Designing a minibinder against bacterial ribosomal protein bL12

The binder covered a mostly helical surface of the large ribosomal subunit protein bL12, where exposed leucines and a methionine lay among lysines. Structures were computed, and every effect on binding described here came from calculation rather than experiment.

Target sequence: MSEEATAVAEYSAEAKELGDKIANMTLKQAKELSDYLKDEHGIEPAAGGGAVMVAAGGEGGGEAAAEQTEFDVVLTAFGDKKLNVVKVVKNLTGASLMEAKKMVEGVPATLKEGVSKEEAEKVKAEVEEAGGSVELK

Starting binder: SYARRRYYVLRRELAAIGDPGALGMVRALDRAYEKGDDRLLMRIIDMIEAWFGEPGPKERPEELIARLRAVLN

The two are predicted to dock like this:
Amino acid sequence: MSEEATAVAEYSAEAKELGDKIANMTLKQAKELSDYLKDEHGIEPAAGGGAVMVAAGGEGGGEAAAEQTEFDVVLTAFGDKKLNVVKVVKNLTGASLMEAKKMVEGVPATLKEGVSKEEAEKVKAEVEEAGGSVELK
Amino acid sequence: SYARRRYYVLRRELAAIGDPGALGMVRALDRAYEKGDDRLLMRIIDMIEAWFGEPGPKERPEELIARLRAVLN
Repeated sequence: MSEEATAVAEYSAEAKELGDKIANMTLKQAKELSDYLKDEHGIEPAAGGGAVMVAAGGEGGGEAAAEQTEFDVVLTAFGDKKLNVVKVVKNLTGASLMEAKKMVEGVPATLKEGVSKEEAEKVKAEVEEAGGSVELK
Repeated sequence: SYARRRYYVLRRELAAIGDPGALGMVRALDRAYEKGDDRLLMRIIDMIEAWFGEPGPKERPEELIARLRAVLN
């Protein structure tokens, strides 16, 4: 009975010393330690393990401001290459050529609604490559 | 004829856009139409429609127009 209590206490003291060393470690030192373990021992943090620690720490402050998860992609200008923008808009929306032309000439025009940030940025890049201007809202 | 019907529809749509690239495609369509060769006209129409069906701004309109001109010569 007493040995288990003593072992737990000694274990806690040792755990606290290791934790304090890690807590006082600079980001640069932590990176160097990680690189050393990888290079010498083939030990890498599990992708989820390191991310979970960072995510838990980041979530500790709470996300009082809701981060937007759905975006609308709005065409705001068609630039100098109107035909290229019309083509891209037609492909993105599935509209007829005449409908795509009307959308492009009727800026601001919503191209996509309620899409992920990643998809919204992909669509924005395609339209900007064609010469159009886009805002995510 | 089917080729001529497609020509009128596509020509009207491109002319309505009015962009220099679209007008260049209209000129290529008109050249094919004036030759009176429905197979050539269909080929020109098919090339323009294929360009619109490709995702992204891959081929520039000027490049398509050059290909259309080569077929018409």

Each mutant was compared with the baseline, the best design up to that point. Its mutations were carried forward only if it became the new baseline.

1. Glu13Lys reversed a charge in the binder's first helix, where glutamate lay against target Leu97 and Met98. The modelled interaction got weaker. Lysine kept both neighbours, but the binder shifted and lost contacts with target Lys87 and Ala130, suggesting that the cost arose elsewhere in the interface.

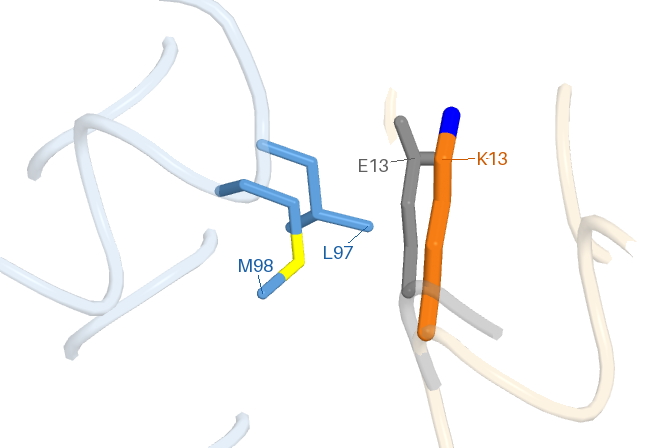
Glu13Lys, with the old side chain gray, the new one orange, and target Leu97 and Met98 blue. Each close-up shows one of several predicted models, with close polar atoms joined by dashes; the description keeps to bonds found in a majority of the models.

2. Phe52Glu+Gly56Trp+Arg60Trp altered the third helix and the following loop. Phe52 had touched target Leu83, Lys87 and Leu97, Gly56 had made a backbone hydrogen bond to Lys87, and Arg60 had no regular partner. The combination was expected to hurt badly. No reliable binding arrangement emerged; placing a charge in a nonpolar patch was one plausible cause.

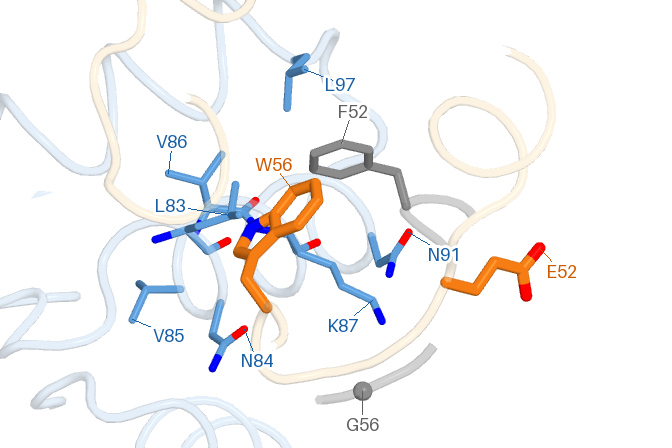
Phe52Glu+Gly56Trp overlaid on the baseline pose, near target Leu83, Lys87 and Leu97.

3. Trp51Thr+Glu54Thr replaced a tryptophan resting on target Leu83 and Lys87, and a glutamate with a backbone hydrogen bond to target Asn91. The modelled interaction became far weaker, and the binder's placement uncertain. Threonine probably could not cover the surface that the broad indole ring had, although neither mutation was tested alone.

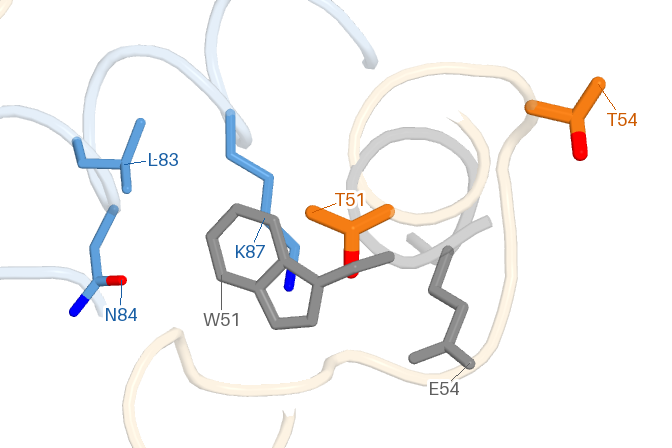
Trp51Thr+Glu54Thr with target Leu83, Asn84 and Lys87.

4. Lys58Asp changed a loop residue that only grazed target Lys87. This was expected to hurt. Aspartate found no lasting partner, and although binder Pro57 gained a backbone hydrogen bond to Lys87, Glu54 and Gly56 lost theirs to the target. A disturbed loop may have outweighed any attraction to the target's lysines.

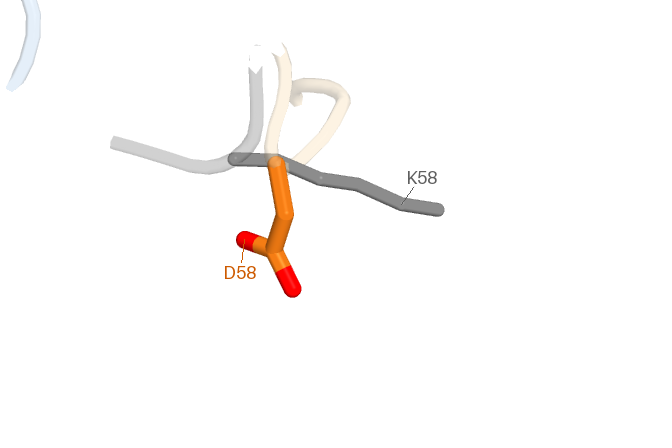
Lys58Asp, with no target residue near enough to draw.

5. In Asp19Glu+Phe52Tyr+Glu54Tyr, the original Asp19 had hydrogen-bonded to the backbone of target Leu83, Phe52 had covered that leucine, and Glu54 had bonded to target Asn91. The modelled interaction weakened greatly, leaving no dependable pose. Either the longer acid or the added tyrosines could have spoiled the fit.

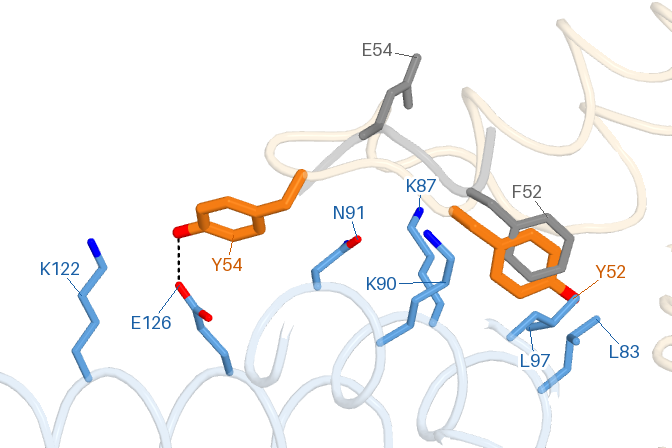
Phe52Tyr+Glu54Tyr amid target Leu83, Lys87, Lys90, Asn91 and Leu97.

6. Met25Arg put a charge in the second helix, where methionine touched target Leu83. It was expected to hurt severely, and the binder could not be placed with confidence. Arginine was probably costly to bury beside a leucine, particularly on a surface already rich in positive charge.

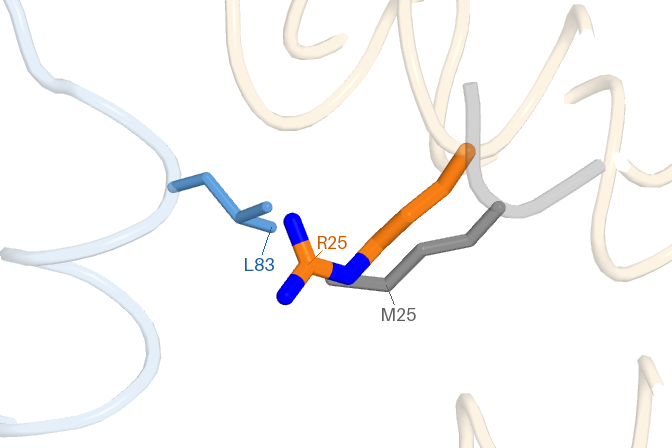
Met25Arg beside target Leu83.

7. Gly21Asp+Glu54Ser changed a glycine at the fringe of target Leu83 and the loop glutamate bonded to target Asn91. The modelled interaction got stronger, and this mutant became the baseline. Asp21 formed a salt bridge with target Lys81 and touched Leu83, while Ser54 kept the Asn91 bond and added hydrogen bonding to target Lys87. Either set of polar contacts could have supplied the gain.

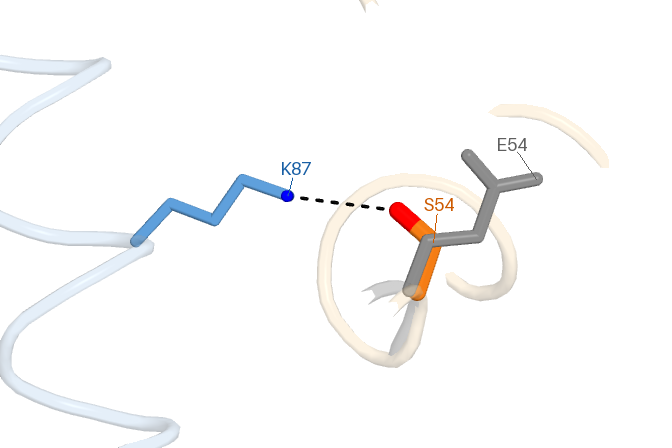
Glu54Ser beside target Lys87.

8. Ile17Val+Ala22Ser+Trp51Lys altered residues surrounding target Leu83; Ile17 also reached target Lys82, Leu97 and Lys101, and Trp51 reached Lys87. Together they were expected to hurt greatly. No convincing complex formed in the model, perhaps because smaller or more polar side chains dismantled the leucine's hydrophobic enclosure.

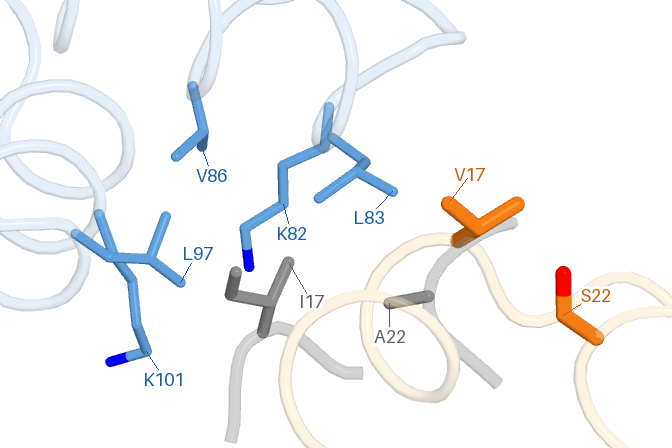
Ile17Val+Ala22Ser superposed on the baseline pose, with target Lys82, Leu83 and Lys101.

9. Pro57Leu exchanged a loop proline lying against target Glu129 and Ala130. The modelled interaction became much stronger, and leucine joined the baseline. It kept Ala130 and reached target Asn84, Lys87 and Val88, while binder Trp51 regained a backbone hydrogen bond to Lys87. The longer, branched side chain apparently filled space that proline's compact ring could not.

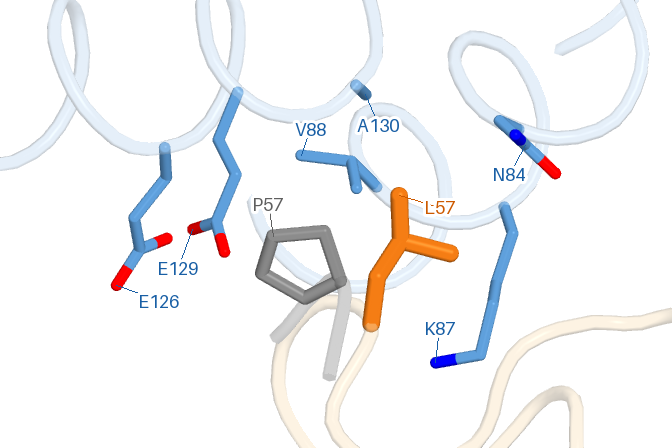
Pro57Leu among target Asn84, Lys87, Val88, Glu129 and Ala130.

10. Pro55Asn replaced another loop proline, which brushed target Lys87 and Asn91. The modelled interaction was essentially unchanged, so the baseline stayed. Asparagine made the same marginal contacts, consistent with a side chain contributing little directly.

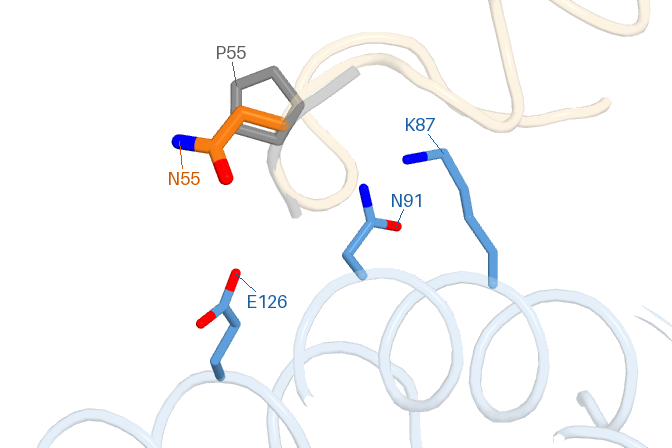
Pro55Asn near target Lys87, Asn91 and Glu126.

11. Asp19Pro+Gly56Trp removed an aspartate that hydrogen-bonded to the backbone of target Lys82 and Leu83, and a glycine bonded to target Lys87. The pair was expected to hurt substantially, and gave no trustworthy pose. Proline lacked the carboxylate for those bonds, and tryptophan may have crowded the loop.

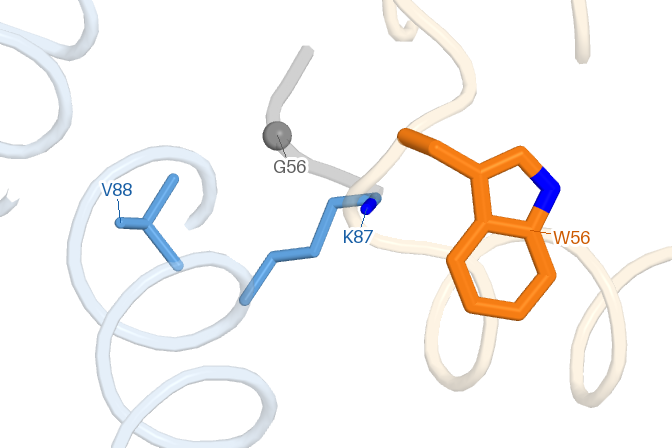
Gly56Trp overlaid on the baseline pose, beside target Lys87 and Val88.

12. Glu13Ile+Met25Phe+Pro55Asn changed the glutamate on target Leu97 and Met98, a methionine now only skimming target Leu83, and the peripheral proline. The modelled interaction strengthened, and all three entered the baseline. Ile13 kept the same partners, Phe25 settled against Leu83, and Asn55 stayed marginal. Binder Ile17 gained packing on target Lys82 and Val86 but lost Leu97 and its hydrogen bond to Lys82. Better nonpolar matching was a likely reason, though no single mutation could be credited.

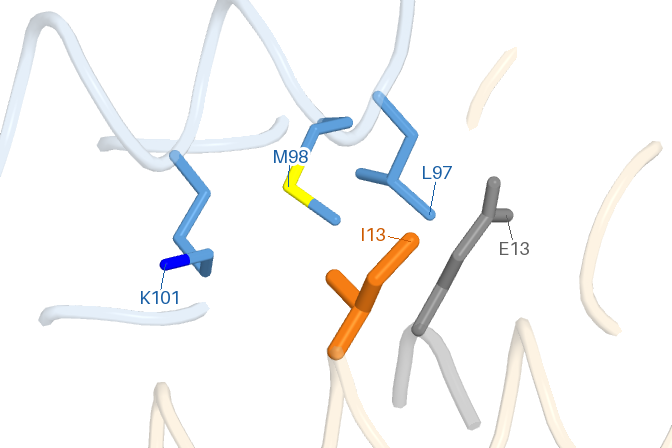
Glu13Ile with target Leu97, Met98 and Lys101.

13. Asp19Met+Ala22Leu+Leu57Tyr replaced the aspartate that held the target backbone, an alanine against target Leu83, and the leucine by target Val88 and Ala130. A far weaker modelled interaction followed, without a credible placement. Lost hydrogen bonds and excess bulk could both have contributed.

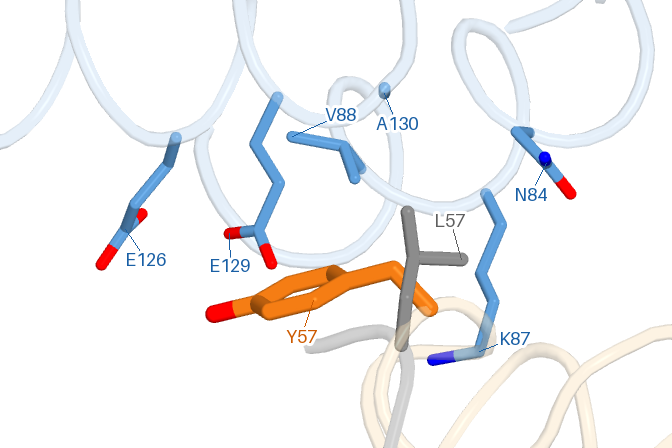
Leu57Tyr superposed on the baseline pose, near target Asn84, Lys87, Val88 and Ala130.

14. Asn55Pro restored the original proline where asparagine lightly touched target Lys87 and Asn91. The reversal was expected to hurt greatly. The binder adopted a different pose, with Pro55 just reaching target Glu105. Since the opposite swap had been neutral in mutant 10, the effect seemed to depend on binder Ile13 and Phe25; the local contacts did not explain it.

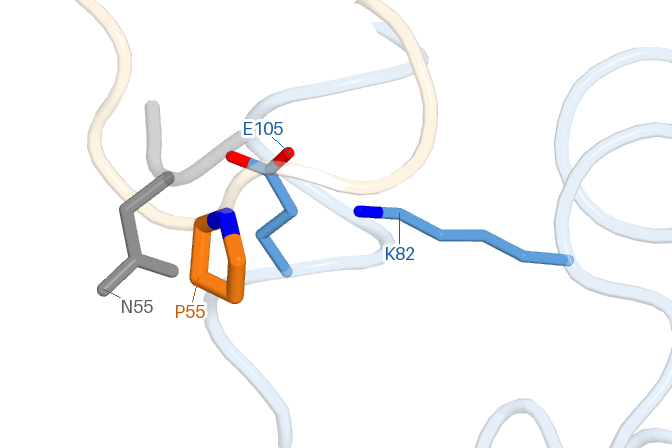
Asn55Pro with target Lys82 and Glu105, the baseline binder overlaid on the mutant's pose.

15. Ala22Phe enlarged the second-helix residue whose methyl group met target Leu83. The modelled interaction got much weaker, and no well-defined complex was found. An aromatic ring probably took up room needed by the target leucine itself.

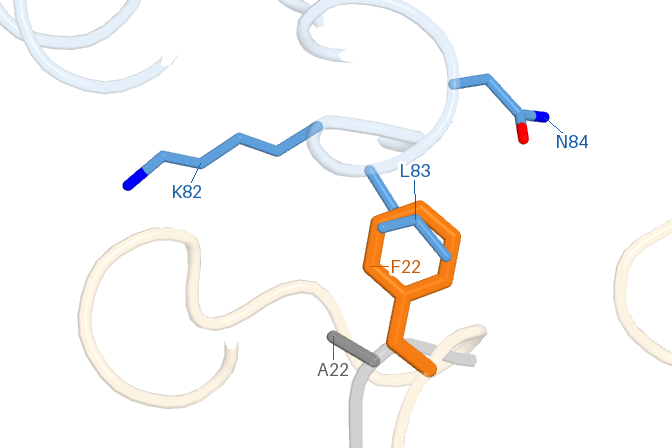
Ala22Phe laid onto the baseline pose, with target Lys82, Leu83 and Asn84.

16. Ile17Trp changed the first-helix residue nestled among target Lys82, Leu83, Val86 and Lys101. It was expected to hurt severely. The binder's position became uncertain, suggesting that a wide, flat indole did not fit where isoleucine had.

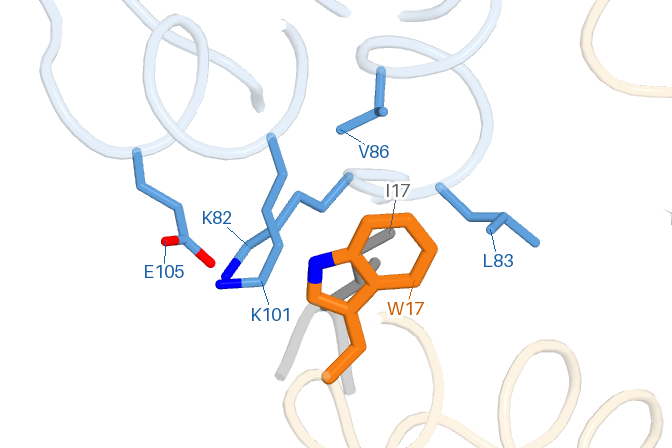
Ile17Trp among target Lys82, Leu83, Val86 and Lys101.

17. Phe52Tyr+Leu57Met modified the ring on target Leu83, Lys87 and Leu97, and the leucine on target Asn84, Lys87, Val88 and Ala130. The modelled interaction weakened sharply. Tyr52 added target Val86 and Lys90 but lost a backbone hydrogen bond to Asn91, Met57 missed Val88 and Ala130, and binder Ala22 came off Leu83. The extra hydroxyl or the loss of leucine's branching may have loosened the fit.

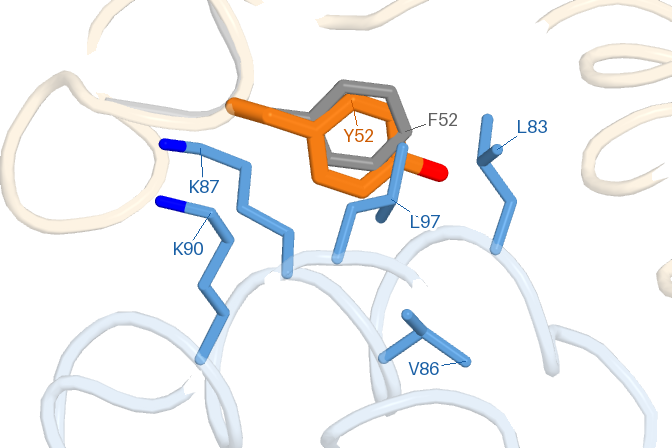
Phe52Tyr with target Leu83, Val86, Lys87, Lys90 and Leu97.

18. Ile17Val+Ala22Val shortened one side chain touching target Leu83 and enlarged another. This was expected to hurt badly, and the model offered no reliable pose. Both remained nonpolar, so shape probably mattered as well as hydrophobicity.

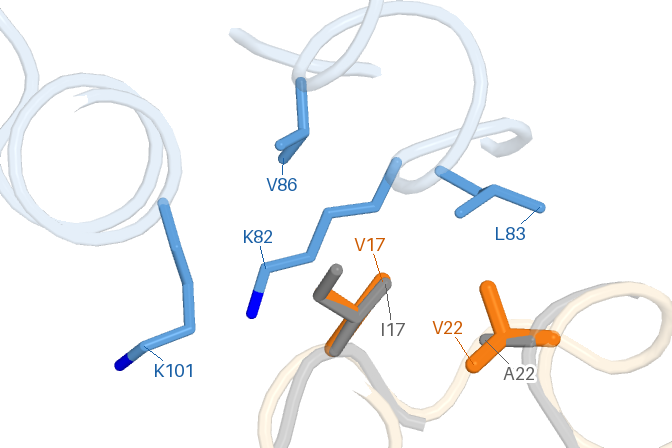
Ile17Val+Ala22Val overlaid on the baseline pose, near target Lys82, Leu83, Val86 and Lys101.

19. Ile17Leu+Asn55Glu moved the branch point of the residue contacting target Lys82, Leu83, Val86 and Lys101, and added a charge near target Lys87 and Asn91. The modelled interaction was far weaker. Leu17 kept only the lysines, Glu55 scarcely met Asn91, and binder Ser54 and Leu57 lost contacts with Lys87. Isoleucine's shape may have been needed, though Glu55 could have shared the blame.

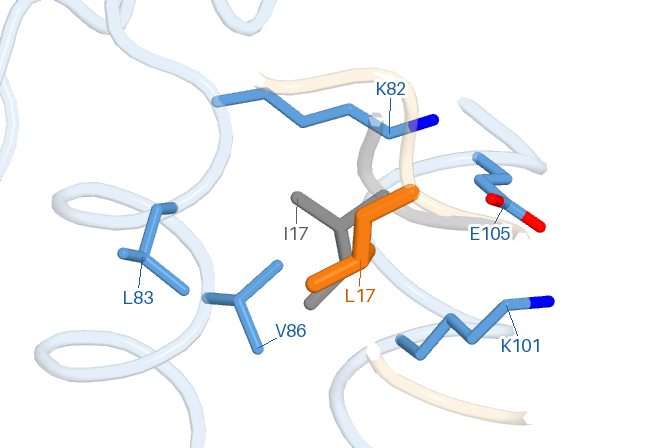
Ile17Leu with target Lys82, Leu83, Val86 and Lys101.

The best design was mutant 12, which carried Glu13Ile+Gly21Asp+Met25Phe+Glu54Ser+Pro55Asn+Pro57Leu relative to the start. Its interface was predicted with confidence, and its modelled interaction was far stronger than the starting binder's.

Final binder: SYARRRYYVLRRILAAIGDPDALGFVRALDRAYEKGDDRLLMRIIDMIEAWFGSNGLKERPEELIARLRAVLN

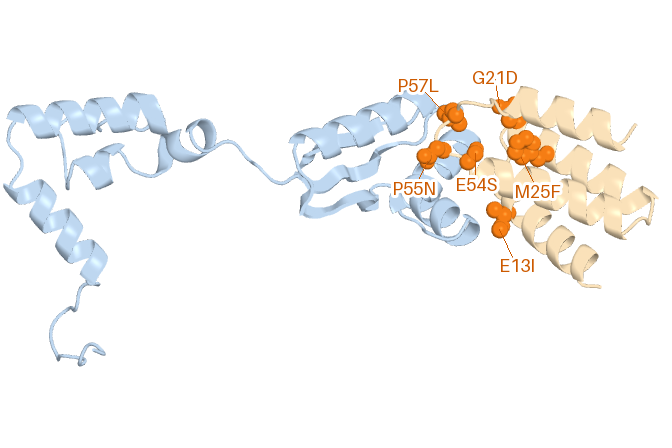
The final complex, with the target pale blue, the binder pale orange, and side chains that differ from the start as orange spheres.

The predictions favored a close-fitting nonpolar enclosure for target Leu83, built from binder Ile17, a small Ala22, and aromatic Phe25, Trp51 and Phe52. Beside it, Asp19 hydrogen-bonded to the target backbone and Ile13 covered target Leu97 and Met98. Asp21 arrived in a favorable pair, but its salt bridge was not among the final design's clear contacts.

In the binder's loop, the predictions favored small residues, Ser54 and Gly56, hydrogen-bonding to target Lys87 and Asn91, and a branched Leu57 reaching target Val88 and Ala130, the clearest gain from a single mutation. They argued against positive charge at binder positions 13 and 25, large rings at 17 and 22, aspartate at 58, and proline at 55 once Ile13 and Phe25 were present. Every combination that replaced Asp19, Trp51, Phe52 or Gly56 was also expected to hurt, although none of those positions was tested alone.